The starting design is a 64-residue minibinder modelled against a LytTR family transcriptional regulator from Pedobacter sp., possibly a single domain of that protein.

Target sequence: MLFNKIYMNSIQLPGYANLTAIKLIVWLEGEANYTRVHYQDGTTTLVTKSLNHFEQYGHFVRVHRSIMVNSVYVHEFTSNKGRSGLLRLSTGTRVPVSRTHLPMVGSLFGVKQ

Starting binder: MKFPMGPLAREYLRNAANYARKYVEAVERGESEELVEQLFRLVLSFASASLDQYAEEIEEELAQ

Co-folded model of the target and the binder:
Amino acid sequence: MLFNKIYMNSIQLPGYANLTAIKLIVWLEGEANYTRVHYQDGTTTLVTKSLNHFEQYGHFVRVHRSIMVNSVYVHEFTSNKGRSGLLRLSTGTRVPVSRTHLPMVGSLFGVKQ
Amino acid sequence: MKFPMGPLAREYLRNAANYARKYVEAVERGESEELVEQLFRLVLSFASASLDQYAEEIEEELAQ
């Protein structure tokens, strides 16, 4: 907790000298020990940090064992009676929500009951 | 108002307020520590984003 970067809006990605504004990052995809960073403009980069590295930044929410989304981009959450879920991002991208993450994602992004 | 908030900074602030309300409700209901922590993280993230965005807007205005 003491070294958590919850409130930061910029990140230094491995191999980049300049800071990257987190608002440009739409979602993150875990690939073994690497993370594919998906940007607003549709491009991606592969970085040598696992998905867990990004949990320290408050904007990123884990929605699947291999997927985190930037909360800035979350537009709509739907679930199929608690068995599966889908997040629609404001860029048009749709990502699955795993069953184990459905309760948390629903509480964060679902419509008030 | 000399420096009114632009729409993006206001949107971030609205998100921060929305998650703050959810945070208070989760605490009052005795929801899990995990959910309460996630909500708190979202409050801080959007509040910080609102401040950064607003500061950028002010700097841009002053440069004109």

The binder sits mainly on its second helix. Its Leu35, Gln38, Leu39 and Leu42 cover a hydrophobic patch around target Met104 and Leu108, while Phe46 rests against target Ser71 and Val72. Binder Arg41, Ser45 and Ser48 face the target's N-terminal loop and the loop carrying Gly58 and His59. From the first helix, Lys22 reaches the backbone of target Leu108.

All structures and binding outcomes here are computed, with no measurements behind them. Each candidate makes one swap in the baseline, the best design so far.

## Candidate 1: p.Lys22Arg

Following p.Lys22Arg, the binder is predicted to hold the target less tightly. Arginine keeps lysine's hydrogen bond to the backbone of target Leu108 and adds one to Ser107. Farther away, though, binder Ser45 and Ser48 lose some contacts with the target's N-terminal loop, which may outweigh the gain.

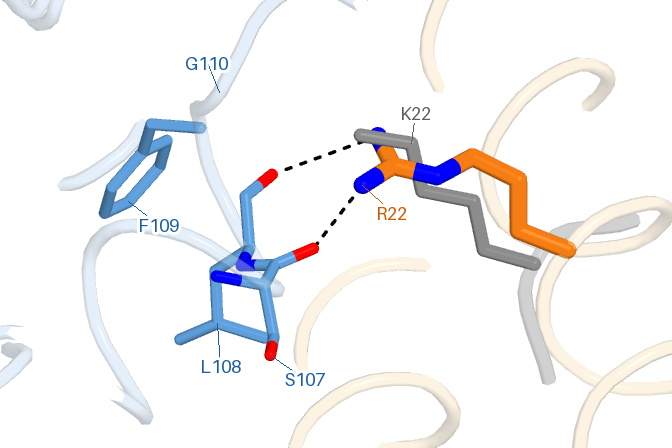
The p.Lys22Arg swap, old side chain gray and new orange, with target Ser107, Leu108, Phe109 and Gly110 in blue. In every panel, a dashed line is a polar contact in that particular model; the description keeps to bonds found in a majority of the models.

## Candidate 2: p.Leu39Trp

With p.Leu39Trp, the modelled interface is far worse than the baseline's. Leucine lies against target Leu108, whereas the tryptophan variant cannot be placed reliably. The indole is probably too bulky for this space.

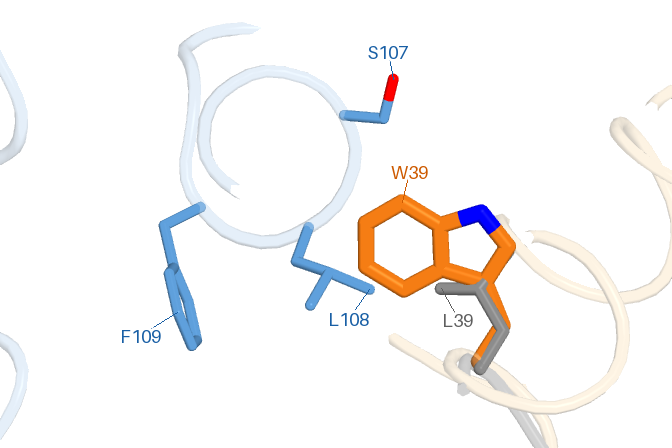
The p.Leu39Trp variant overlaid on the baseline pose, beside target Ser107, Leu108 and Phe109.

## Candidate 3: p.Ser45Glu

The p.Ser45Glu swap seems to diminish predicted affinity sharply. Serine fits closely against the target, hydrogen bonding to the backbone of Ile6, Gly58 and His59. Glutamate yields no dependable binding arrangement, plausibly because this snug site cannot take a longer, charged side chain.

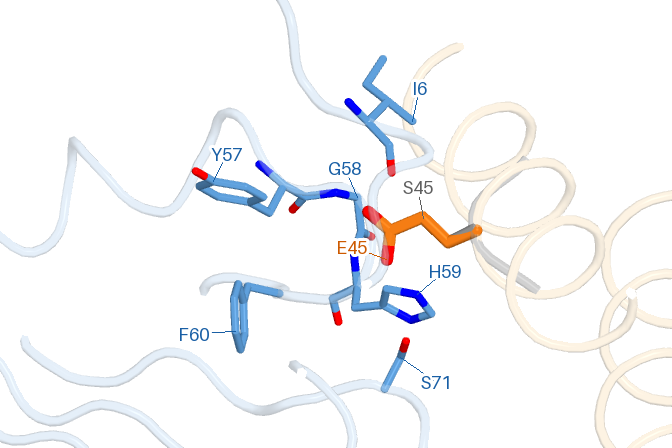
The p.Ser45Glu variant overlaid on the baseline pose, near target Ile6, Gly58 and His59.

## Candidate 4: p.Leu42Gln

Evaluated with p.Leu42Gln, the binder is expected to bind more weakly than the baseline. Leucine's packing against target Leu108 gives way to a hydrogen bond with target Ser71. That polar contact apparently does not repay the loss of hydrophobic surface.

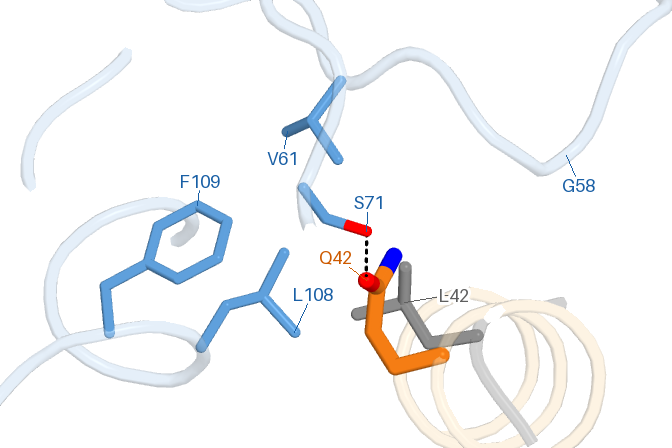
The p.Leu42Gln swap among target Val61, Ser71, Leu108 and Phe109.

## Candidate 5: p.Ser45Met

After p.Ser45Met, computed binding is much looser. The serine sat against target Gly58 and His59, and with methionine the model settles on no convincing pose. Since neutral methionine fares badly just as glutamate does, size is the likelier shared problem.

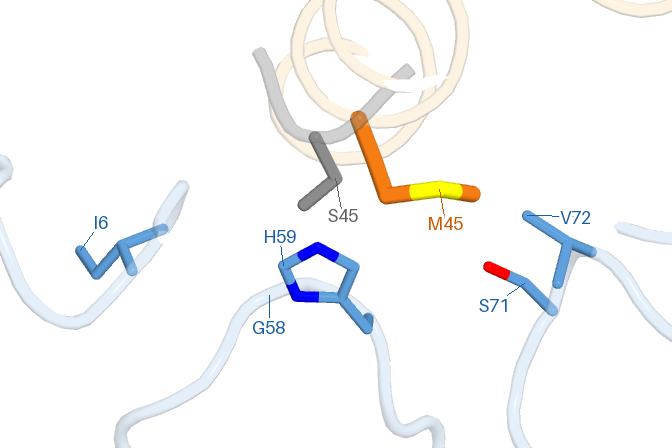
The p.Ser45Met swap with target Ile6, Gly58, His59, Ser71 and Val72.

## Candidate 6: p.Tyr19Leu

The predicted interface for p.Tyr19Leu is worse than the baseline's. This first-helix tyrosine only grazes target Leu108 and Phe109, and leucine grazes Leu108 alone. Such faint contacts do not really explain the drop.

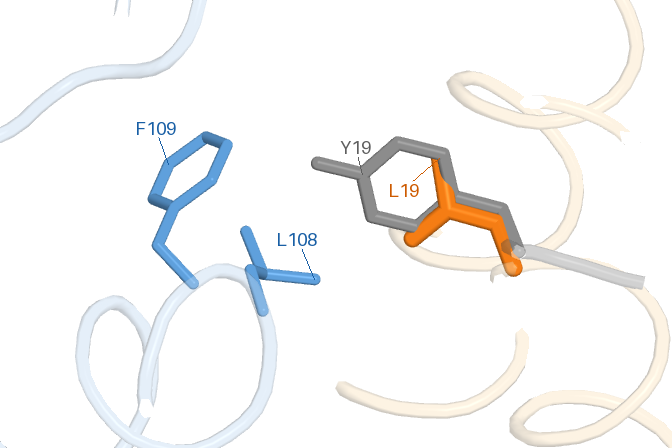
The p.Tyr19Leu swap beside target Leu108 and Phe109.

## Candidate 7: p.Gln38Arg

In the model, p.Gln38Arg seems to reduce affinity. Arginine retains glutamine's packing against target Met104 and Leu108 and adds a salt bridge to Glu55. However, binder Lys22, Arg41 and Ser45 each lose a hydrogen bond to target backbone, so the bridge may come at the expense of the surrounding fit.

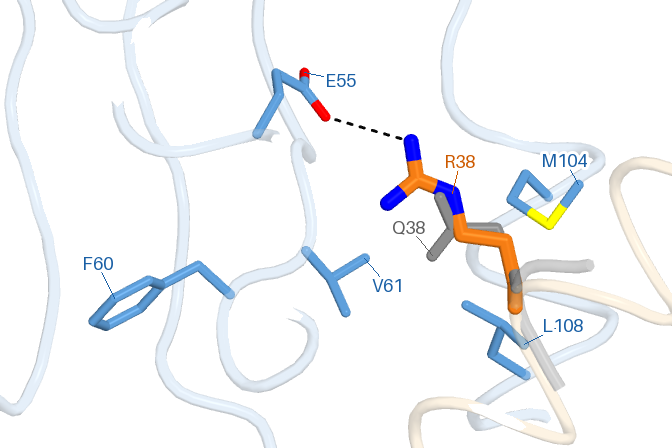
The p.Gln38Arg swap with target Glu55, Met104 and Leu108.

## Candidate 8: p.Ala49Asn

Carrying p.Ala49Asn, the binder is predicted to bind far more weakly. Alanine only brushes target Asn9 and His59, while asparagine hydrogen bonds to His59. Stripping water from the amide could be costly, but the contacts alone do not account for so large a loss.

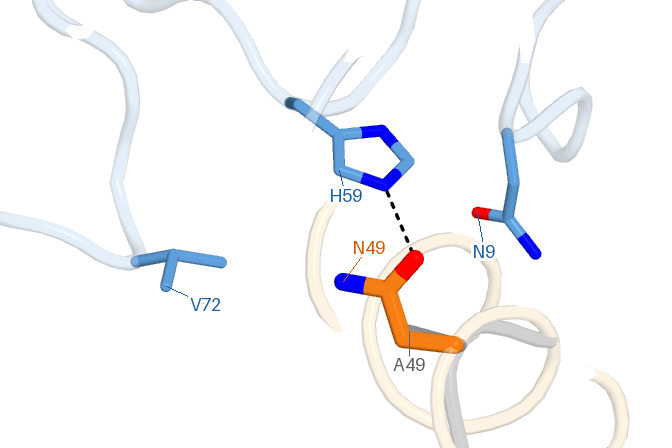
The p.Ala49Asn swap near target Asn9, His59 and Val72.

## Candidate 9: p.Leu42Met

Following p.Leu42Met, the binder is expected to bind less tightly. Methionine lies against target Ser71 and Phe109 instead of Leu108, and neighbouring binder Arg41 loses its hydrogen bonds to target backbone. Hydrophobicity alone seems insufficient here, and shape probably matters too.

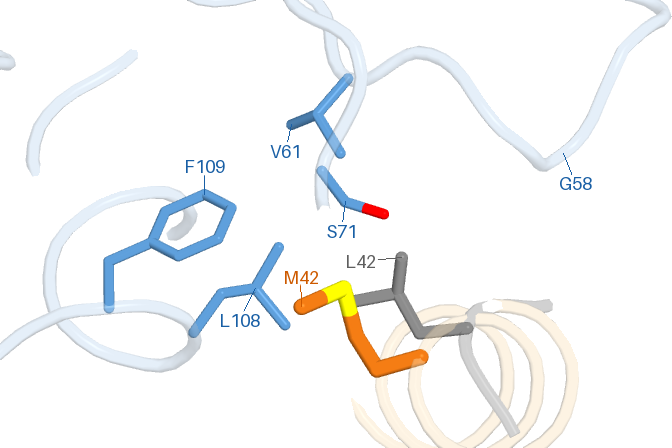
The p.Leu42Met swap among target Val61, Ser71, Leu108 and Phe109.

## Candidate 10: p.Arg41Tyr

For p.Arg41Tyr, the computed interface is better, and this becomes the baseline. Arginine touched target Ile6 and Gly58 and bonded to the backbone of Glu55 and Tyr57. Tyrosine lies against target Lys5, Tyr7 and Gly58 and hydrogen bonds to the Lys5 backbone.

The pose shifts as well, with binder Glu37 reaching the backbone of target Asn4 and binder Lys22 releasing Leu108. The ring plausibly gives the target's N-terminal loop a broad surface to settle on.

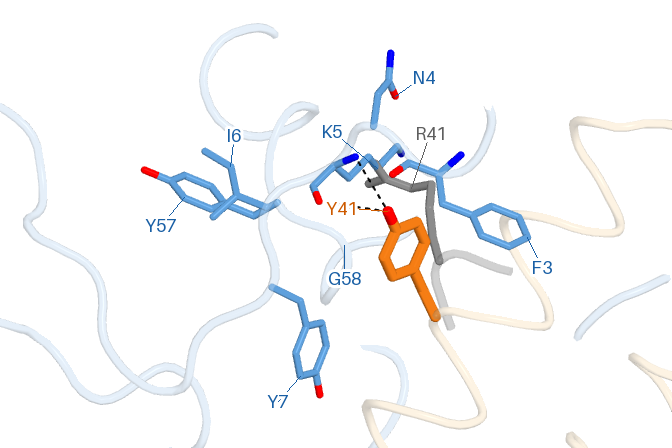
The p.Arg41Tyr swap with target Phe3 through Tyr7, Tyr57 and Gly58.

## Candidate 11: p.Leu35Ile

The p.Leu35Ile swap appears to lower predicted affinity relative to the new baseline. Both isomers contact target Met104, and no other contact changes, so the cause remains unclear.

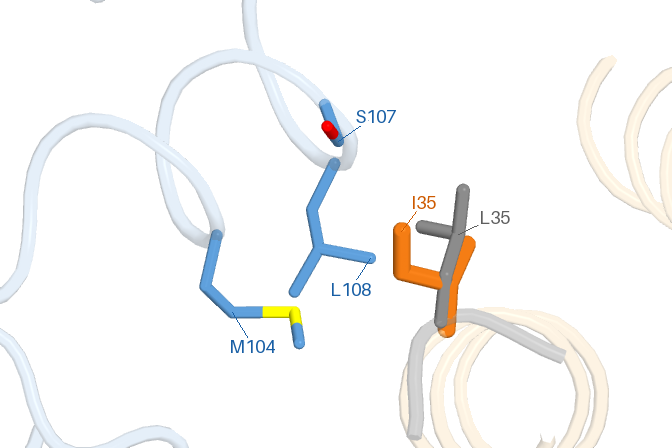
The p.Leu35Ile swap beside target Met104, Ser107 and Leu108.

## Candidate 12: p.Leu42Ile

Evaluated with p.Leu42Ile, the binder is predicted to bind more strongly, so Ile42 joins Tyr41 in the baseline. In the shifted pose, leucine and isoleucine both touch target Ser71, Leu108 and Phe109. Nearby, binder Lys22 gains hydrogen bonds to the backbone of target Leu108 and Gly110, and binder Tyr19 trades its Leu108 bond for packing against Phe109. The different branching may seat the first helix better.

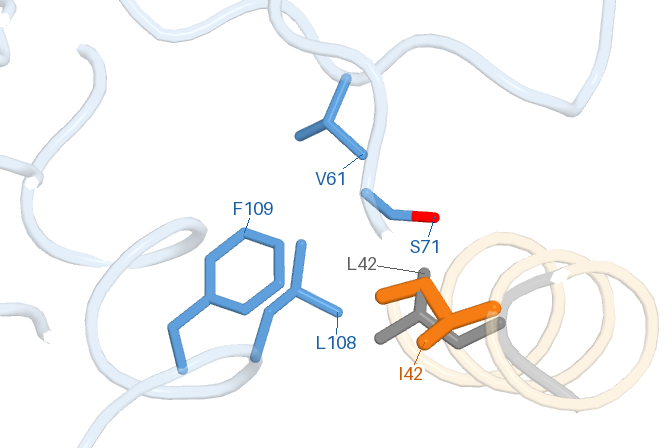
The p.Leu42Ile swap among target Val61, Ser71, Leu108 and Phe109.

## Candidate 13: p.Ala49Val

After p.Ala49Val, modelled binding is tighter, and the swap is carried forward. Alanine scarcely reaches target Val72, whereas valine rests against it. Binder Asp52 also gains a salt bridge to target Lys23, and Ser45 a hydrogen bond to target Tyr7. This site seems to prefer a compact nonpolar group to an amide, although asparagine was tried before the pose shifted.

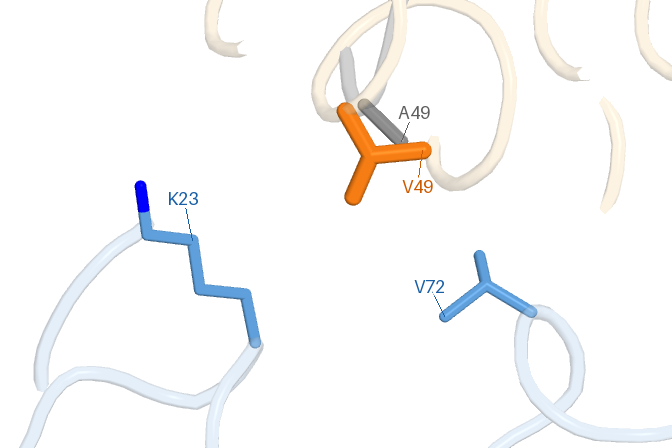
The p.Ala49Val swap with target Lys23 and Val72.

## Candidate 14: p.Ser45Val

With p.Ser45Val, the predicted interface is worse than the baseline's. Serine now lies against target Tyr7 and hydrogen bonds to it through both side chain and backbone. Valine exchanges these for packing against target His59 and Val72. Even modest bulk, without the hydroxyl, seems a poor trade.

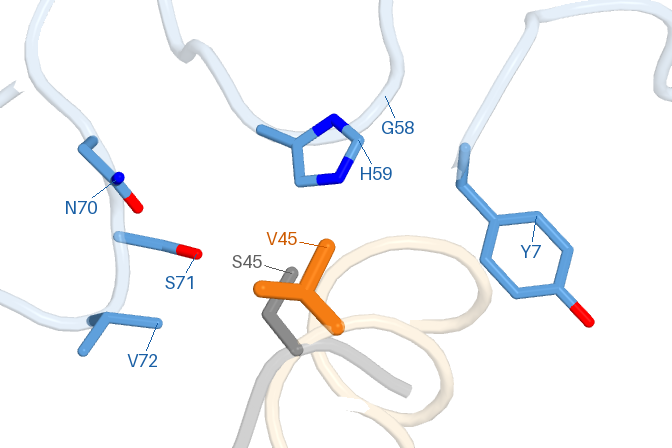
The p.Ser45Val swap near target Tyr7, His59 and Val72.

## Candidate 15: p.Tyr41Lys

The p.Tyr41Lys swap seems to diminish computed affinity. Tyrosine contacts target Phe3, Lys5, Tyr7 and Gly58, of which lysine keeps only Gly58. Binder Glu33 also loses target Met1, and Glu37 and Phe40 lose target Phe3, suggesting that the ring helps hold the whole N-terminal segment in place.

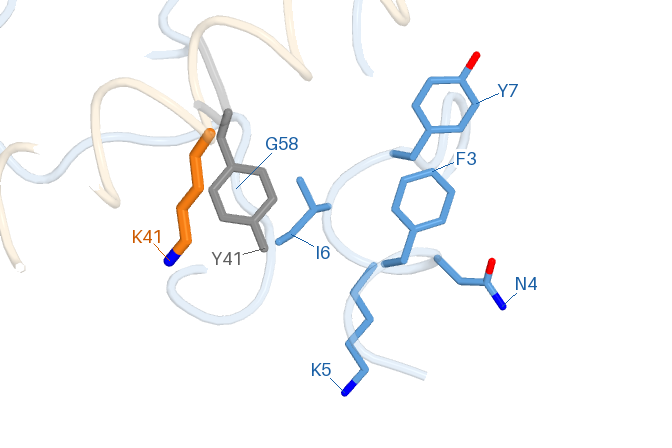
The p.Tyr41Lys swap with target Phe3 through Tyr7 and Gly58.

## Candidate 16: p.Ser48Gly

Carrying p.Ser48Gly, the binder is expected to bind more weakly than the baseline. Serine's hydrogen bond to target Asn9 disappears, glycine merely skims target Tyr7, and binder Ser45 loses its bonds to that tyrosine. Glycine may also loosen the helix.

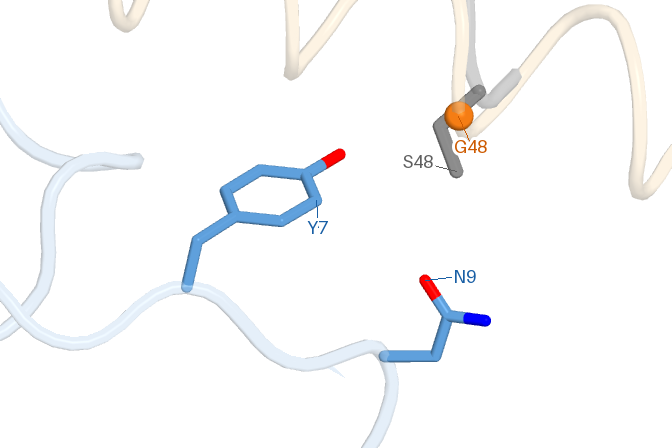
The p.Ser48Gly swap beside target Tyr7 and Asn9.

## Candidate 17: p.Tyr41Glu

Following p.Tyr41Glu, the binder is predicted to bind much less tightly. Glutamate still touches target Phe3, Lys5 and Tyr7 and forms a salt bridge with Lys5, but gives up Gly58 and the Lys5 backbone bond. The backbones of binder Leu44 and Ser45 also lose their bonds to target Tyr7. Charge pairing is apparently no substitute for tyrosine's fit.

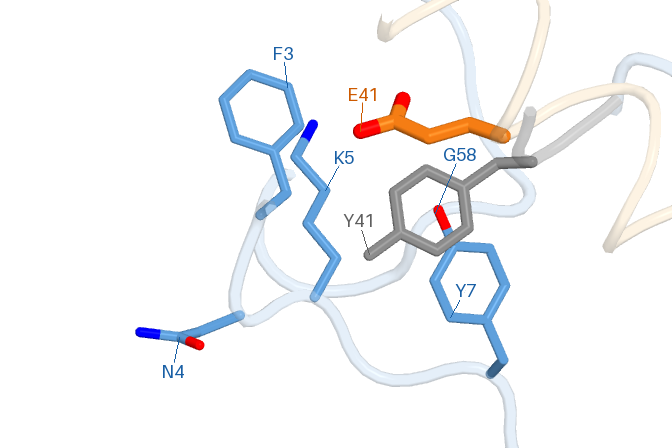
The p.Tyr41Glu swap with target Phe3, Lys5, Tyr7 and Gly58.

## Candidate 18: p.Phe46Gly

The modelled interface for p.Phe46Gly is far worse than the baseline's. Phenylalanine covers target Ser71 and Val72, while glycine hardly reaches Val72, and binder Ser45 loses a hydrogen bond to target Tyr7. Removing the ring probably leaves a cavity and a more flexible helix.

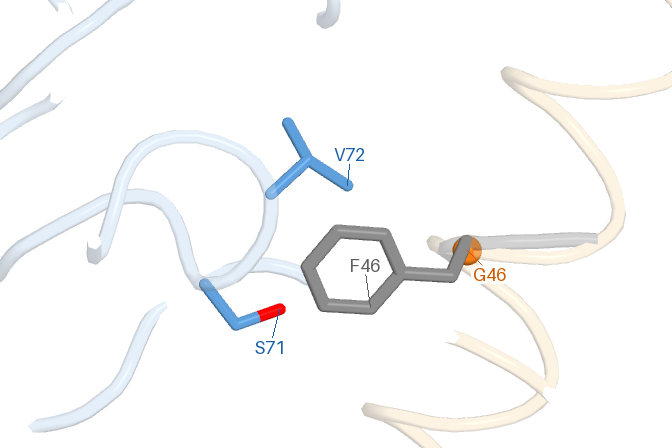
The p.Phe46Gly swap beside target Ser71 and Val72.

## The resulting design and what the target favors

The overall best design combines p.Arg41Tyr, p.Leu42Ile and p.Ala49Val. It is predicted to bind far better than the start, with a confidently modelled interface.

Final binder: MKFPMGPLAREYLRNAANYARKYVEAVERGESEELVEQLFYIVLSFASVSLDQYAEEIEEELAQ

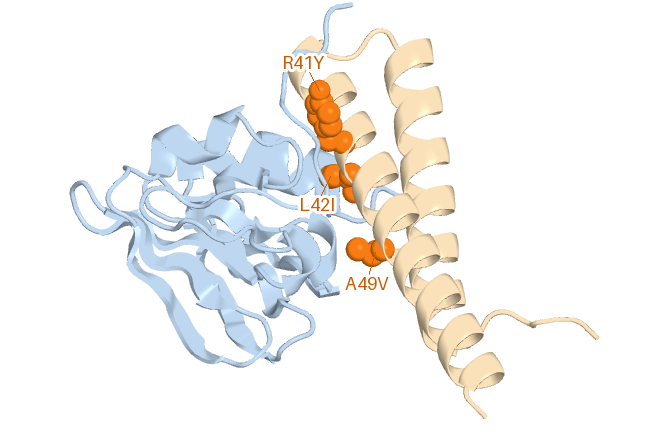
The whole final complex, target pale blue and binder pale orange, with side chains that differ from the start as orange spheres.

The predictions favor a helix that covers the target's hydrophobic surface while supporting its N-terminal loop. On the hydrophobic side, they prefer binder Leu35, Gln38 and Leu39 over the Met104 and Leu108 patch, Ile42 among target Ser71, Leu108 and Phe109, and aromatic Phe46 with compact Val49 against target Val72. For the loop, they prefer tyrosine at binder position 41 and small, hydrogen-bonding serines at 45 and 48. At the edges, binder Tyr19 and Lys22 meet the target's Leu108 to Gly110 stretch, while Asp52 and Glu56 pair with target Lys23.

The predictions most strongly disfavor tryptophan at 39, glutamate at 41, long side chains at 45, glycine at 46 and asparagine at 49. An added salt bridge or hydrogen bond is not enough by itself, and the swaps they reward all place a well-fitting aromatic or branched nonpolar side chain against the target.